# Minibinder variants against an SseB N-terminal domain-containing protein

The surface this binder covers combines strands, helices and loops, with hydrophobic side chains lying among charged ones. It belongs to an SseB protein N-terminal domain-containing protein from Pseudonocardiaceae.

Target sequence: MPPDITPEMRASAKSNPNTWLYVIDPLFESEADVPPWGVVGAYPVDADGEIEDDFQPNDRYRPSPQALRMPAPAGPVDELLQLIRTGHREAADLAPVLRDATLLLYARSAQEYDVLGFPDDQGRVYVPVCTSEEHVPSAWPGWRLVTGRDIAPLLDGFPLLVNPIGPISAIVPAEHLVD

Starting minibinder, 74 residues: MSDEVDEDEFGIKVTLKNADEYEKAFEKSDIYYAFAERPKTEEEKKKHMNIIDNYYENVKKGKGKLKPASSKKK

In silico complex, binder last:
Amino acid sequence: MPPDITPEMRASAKSNPNTWLYVIDPLFESEADVPPWGVVGAYPVDADGEIEDDFQPNDRYRPSPQALRMPAPAGPVDELLQLIRTGHREAADLAPVLRDATLLLYARSAQEYDVLGFPDDQGRVYVPVCTSEEHVPSAWPGWRLVTGRDIAPLLDGFPLLVNPIGPISAIVPAEHLVD
Amino acid sequence: MSDEVDEDEFGIKVTLKNADEYEKAFEKSDIYYAFAERPKTEEEKKKHMNIIDNYYENVKKGKGKLKPASSKKK
């Protein structure tokens, strides 16, 4: 999986003999300190400034959402889900963001105020929400706006199911949404 | 990368649908690079440094600096 060597890289290598040329994930474009999982790997550069074919991959590399060409996130929650799924943020970071997020809660009509839970094939009950209108399943009759903080006491111990049919979904136990 | 997400110790589960398709679509052309000196002294060589340790030793010495892989991408 070695990255392409560009003419710009070759020109730069001429001024950097006897080095490693480190390839950096685009997520870390502006970072002064790149974490170990942000380094794709390294090419050796010889005494003449020529890049050698012997690419040394970094086994700790975690490709970013951008490197994987994931779709542009619809908002901050979707961006965080991408970062968590790719190992660039921790799952524990999700709950505080969800508490303050505006979510689209499943509703039988726009005027319904009941919180509805739905069983999966194994009888486990979830409360479904979406992070944006584009993630709302067409089969939903409607939805209403809530925050994670406001819905948390109404979950009756059932977990929140975020973006049930989206490209990235999350299951969040109710206890994480309570301060 | 699998379709199943790693569950953390708190029971939060994040799932990526069709994860294998993203891995196949991976594009390597939008990257950045930096140079760092290779170990040269016997003391540095004896440390058995991997490429990551070598990078950070050079950052401490002010010798690691990011550059775009292509100026057109910026």

All structures here, and all verdicts on how a change affects binding, are computed rather than measured. Each candidate is made from the best design so far, and changes always name binder residues.

## D3W and K67E

The D3W/K67E candidate's predicted interaction loses strength against the starting design. One loop trades an acid for a bulky aromatic, and another has a charge reversed. Neither design can be placed reliably on the target, so contacts cannot explain the loss. Both changes are dropped.

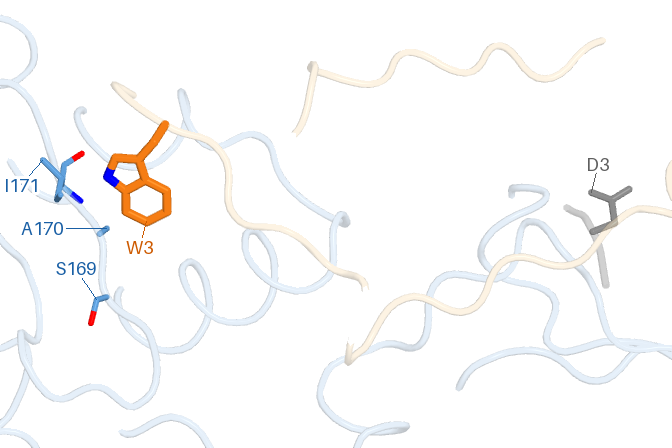
D3W near target S169, A170 and I171, with the old binder laid onto the new pose, the old side chain gray, the new one orange and target residues blue. Here and below, any dashes link polar atoms that lie close in one sampled model; the text counts only contacts that most of the models share.

## E27M and L66V

Under E27M and L66V, predicted affinity holds about steady. The first removes a negative charge from helix 1, and the second shortens a hydrophobic loop residue. The binder's placement remains uncertain, and neither change is kept.

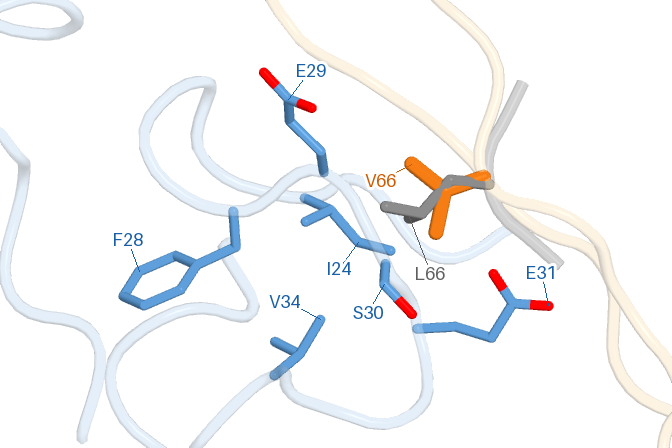
L66V with target I24, F28, E29, S30, E31 and V34.

## L66N

The computed consequence of L66N is roughly preserved binding. The polar amide lies against target T6 and hydrogen-bonds to it, whereas the leucine has no dependable pose for comparison. That bond brings no evident advantage, and the starting design stays.

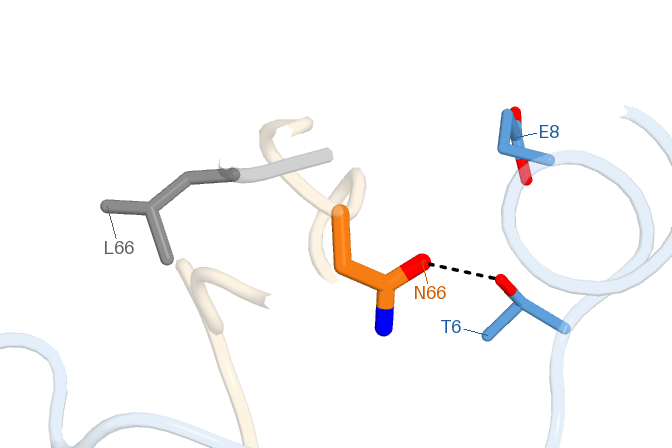
L66N near target T6 and E8, with the old binder laid onto the new pose.

## E27R

According to the structural model, E27R increases binding to the target. The binder now has a credible pose, in which R27 on helix 1 rests against target M1. Arginine's long side chain offers packing surface, and its positive charge may suit a target segment that includes the acidic D4 better than glutamate does. E27R is carried forward.

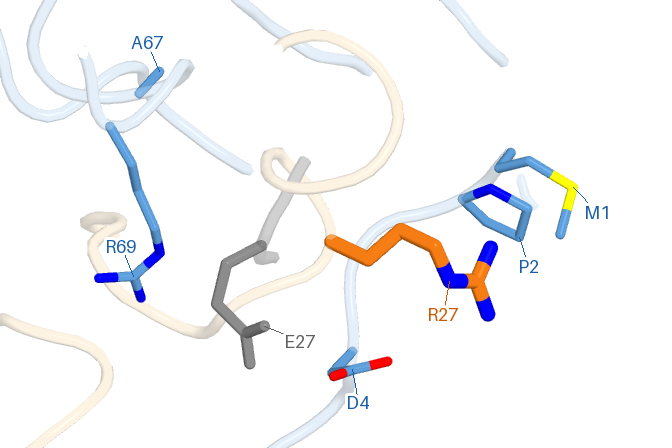
E27R with target M1, P2, D4, A67 and R69.

## A69K

The A69K candidate's modelled binding underperforms the best design so far. Loop residue A69 touches target M9 and makes a backbone hydrogen bond to target T6. With the longer, charged lysine, the binder's placement becomes uncertain, leaving the cause of the loss unclear. Alanine stays.

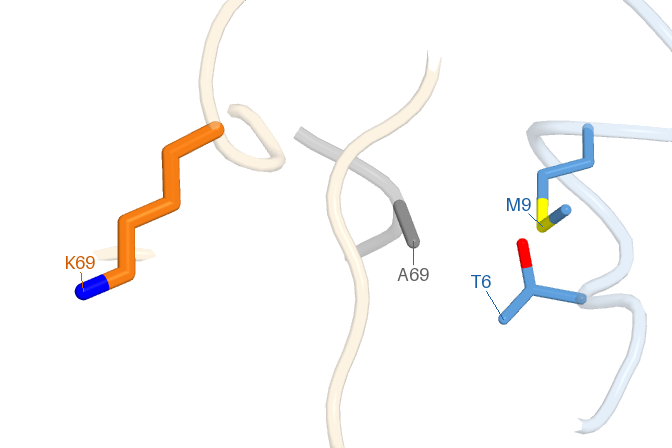
A69K near target T6 and M9, with the variant laid onto the earlier design's pose.

## V14M and E37M

With V14M and E37M, predicted affinity appears far lower than that of the best design so far. V14, on strand 2, nestles against target L81, I84 and R85, while loop residue E37 only grazes target N18, T19 and W20. The candidate has no reliable pose. Methionine may be too long for the site that valine fills, but the two effects cannot be separated. Both changes are dropped.

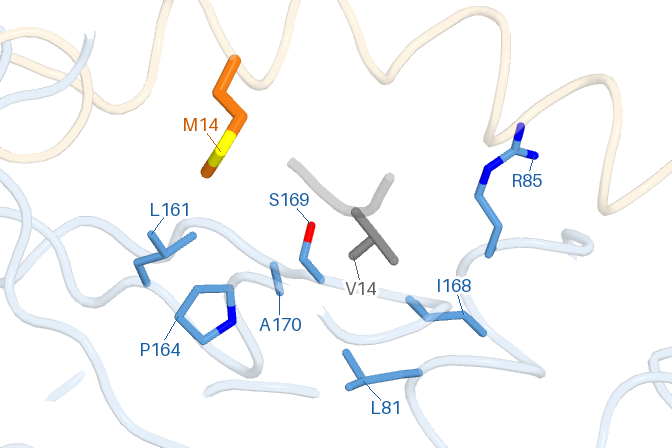
V14M near target L81, R85, L161 and I168, with the variant laid onto the earlier design's pose.

## K13L and I31F

The modelled interaction of the K13L/I31F candidate gains strength over the best design so far. On strand 2, leucine keeps lysine's packing and backbone hydrogen bond with target I171. Loop residue I31 touches target M9 and V23, whereas F31 spans target P3, V23, P26 and V40. Binder S29 also gains a hydrogen bond to the backbone of target A67.

The aromatic ring plausibly covers this hydrophobic patch more fully, though neither change is tested alone. Both are carried forward.

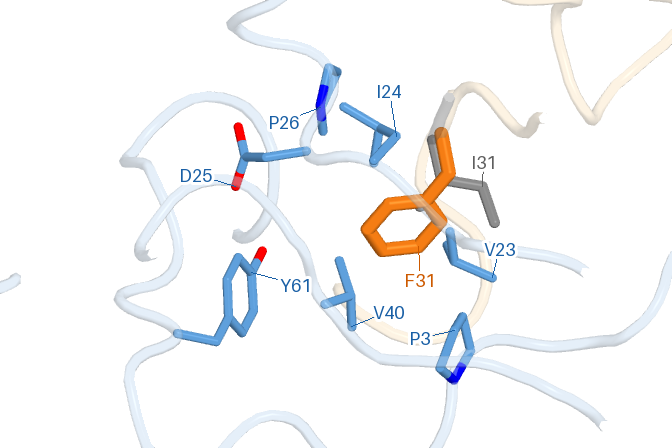
I31F with target P3, V23, P26, V40 and Y61.

## L13R

Under L13R, computed affinity stays about level. Arginine loses leucine's packing against target I171 but retains the backbone hydrogen bond to it, which suggests that strand pairing matters more here than the side chain. Leucine stays.

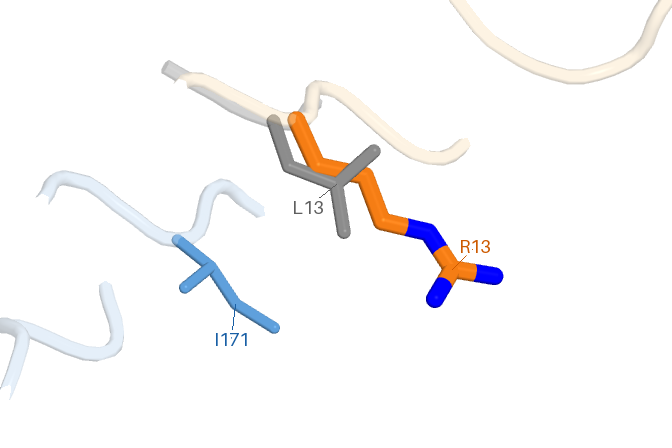
L13R beside target I171.

## Y56G

The expected consequence of Y56G is weakened binding. Y56, on helix 3, lies against target P36 and hydrogen-bonds to the backbone of target V34. Glycine makes no lasting contact and may also loosen the helix.

Nearby, binder I51 loses its packing against target G41, a hydrogen bond to target Y22 passes from binder N54 to N58, and binder D53 gains a salt bridge with target R60. The new contacts apparently do not make up for the losses, and tyrosine stays.

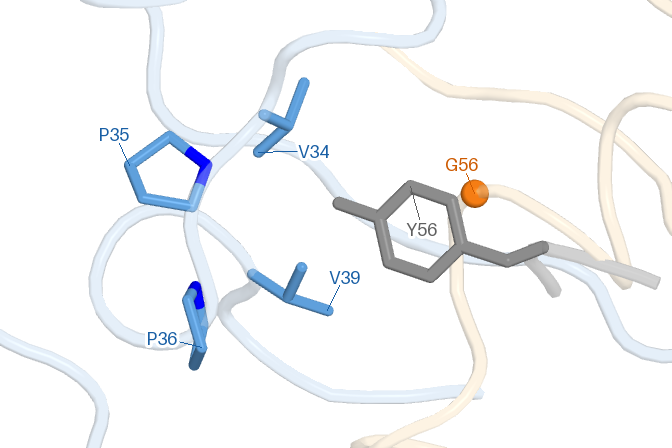
Y56G with target V34, P35, P36 and V39.

## S29Q

In the structural model, S29Q decreases binding. Glutamine keeps this loop serine's packing against target A67 and its hydrogen bond to that residue's backbone, and also reaches target R69. Elsewhere, binder V59 gains contact with target E31, while binder Y32 loses a hydrogen bond to target E29. The larger side chain may shift its neighbours unfavorably, although its own contacts do not explain the loss. Serine stays.

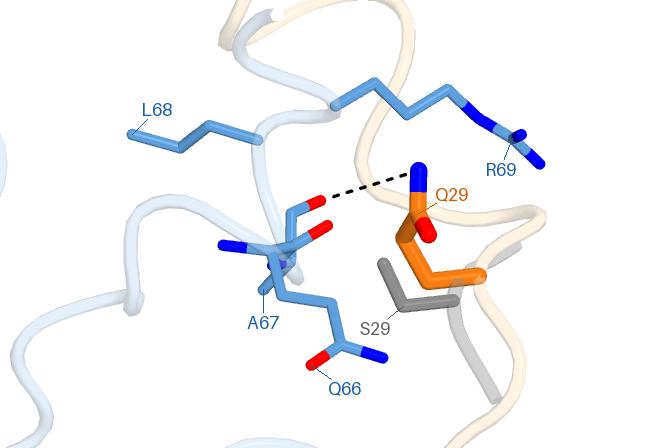
S29Q with target Q66, A67, L68 and R69.

## R38Q and L66Q

The R38Q/L66Q candidate's predicted binding falls short of the best design so far. Like arginine, Q38 lies along target N18, T19 and W20, but it trades a hydrogen bond to the backbone of target V45 for bonds to the backbones of target N18 and T19. In the other loop, L66 contacts target I24, S30 and E31, while Q66 retains only I24. Either change could be responsible, and both are dropped.

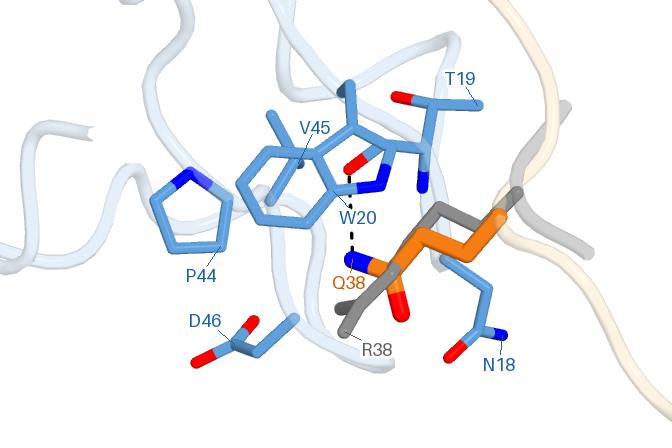
R38Q with target N18, T19, W20 and V45.

## G64V

The G64V candidate's computed affinity appears far higher than that of the best design so far. The loop glycine only brushes target E31, whereas valine packs against it. Binder Y55 gains a hydrogen bond to the backbone of target E31, and the backbones of binder L66 and K28 gain bonds to target E31 and R69, respectively.

Valine adds surface and restricts backbone motion, so it may settle the loop where neighbouring residues can also engage. G64V is carried forward.

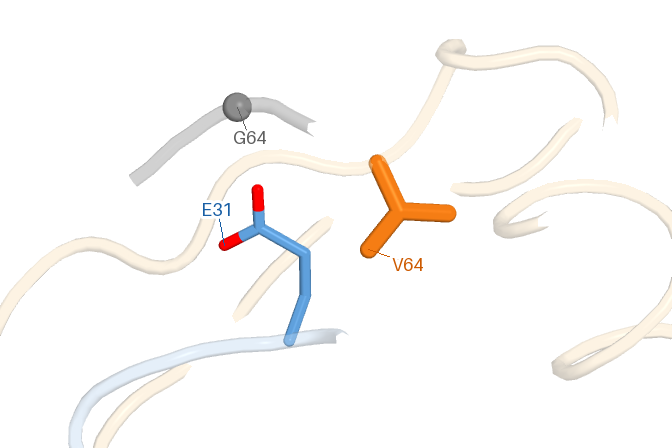
G64V beside target E31, with the old binder laid onto the new pose.

## A69K with K13L, I31F and G64V in place

This time, the A69K candidate's predicted interaction roughly keeps the strength of the best design so far. Lysine gives up alanine's backbone hydrogen bond to target T6, bonds to the backbone of target D4, and lies against target D4, T6 and M9. Binder F26 gains contact with target P3, and binder F31 with target D25 and A67, while binder L13 loses its packing against target I171.

The changes adopted since the earlier A69K candidate may anchor the binder well enough to tolerate lysine. With no clear gain, alanine stays.

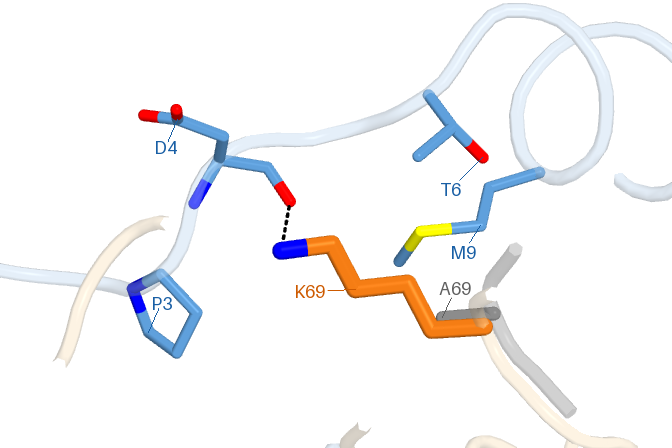
A69K with target P3, D4, T6 and M9.

## I12E

Under I12E, modelled affinity goes down. I12, on strand 2, sits against target A91, V172 and H176, while glutamate finds no stable contact, probably because a charge is poorly suited to this largely nonpolar site. Binder F26 also loses contact with target V40, and binder K28 loses its backbone bond to target R69. A new hydrogen bond from binder S71 to target E8 does not appear to compensate. Isoleucine stays.

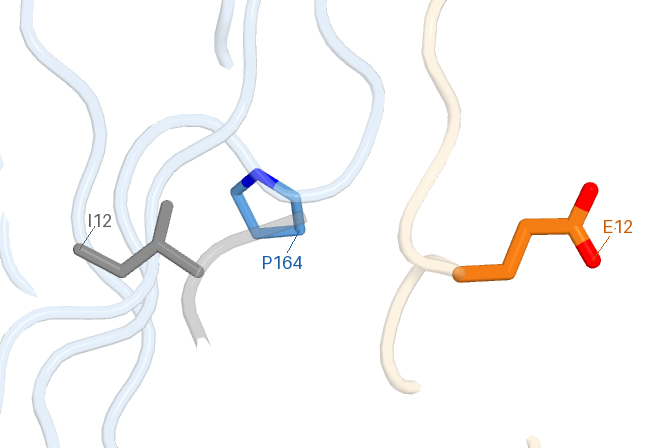
I12E near target P164, with the old binder laid onto the new pose.

## Y33W

The predicted consequence of Y33W is essentially preserved binding. On strand 3, tryptophan keeps tyrosine's contacts with target M9, S12 and L21 and adds target E8. Binder A69, however, loses its hold on target T6 and M9, which may offset the larger ring's contribution. Tyrosine stays.

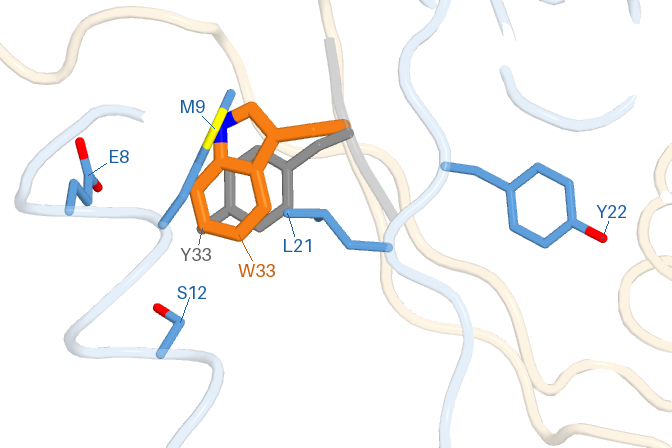
Y33W with target E8, M9, S12, L21 and Y22.

## K13L, E27R, I31F and G64V together

The best design overall carries these four changes. Its predicted binding is far better than the start's, and its interface is modelled with confidence.

Final sequence: MSDEVDEDEFGILVTLKNADEYEKAFRKSDFYYAFAERPKTEEEKKKHMNIIDNYYENVKKGKVKLKPASSKKK

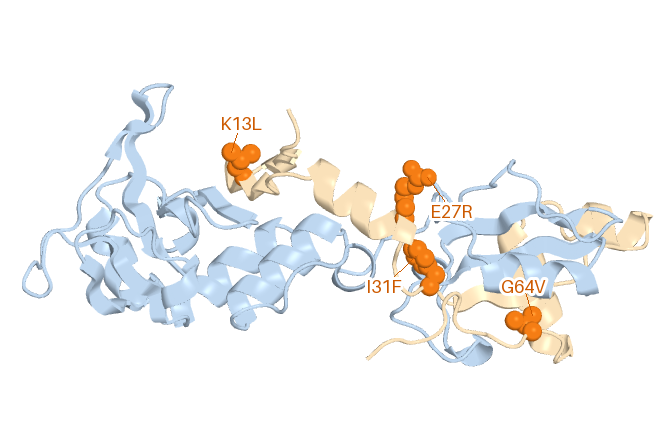
The final complex, with the target pale blue, the binder pale orange and the side chains of K13L, E27R, I31F and G64V as orange spheres.

## What this target wants from a binder

The predictions favor a binder that pairs backbones with two target strands: binder L13 and T15 with target I171 and S169, and binder Y32, A34 and A36 with target I24, Y22 and W20.

Around that frame, they favor a hydrophobic side chain at binder position 12, arginine at 27 near target M1 and D4, a small serine at 29, tyrosine at 56 against target P36, and valine at 64 against target E31. Valine at 14, phenylalanine at 31, arginine at 38 and leucine at 66 also look suitable, though their support comes from paired changes. Position 13 accepts leucine or arginine, position 33 accepts tyrosine or tryptophan, and tolerance for lysine at 69 depends on the rest of the design.

The predictions argue against an acid at 12, glutamine at 29, glycine at 56 or 64, and the pairs V14M/E37M and R38Q/L66Q. They also favor judging each added contact against the whole interface, since a local gain can come with a loss elsewhere.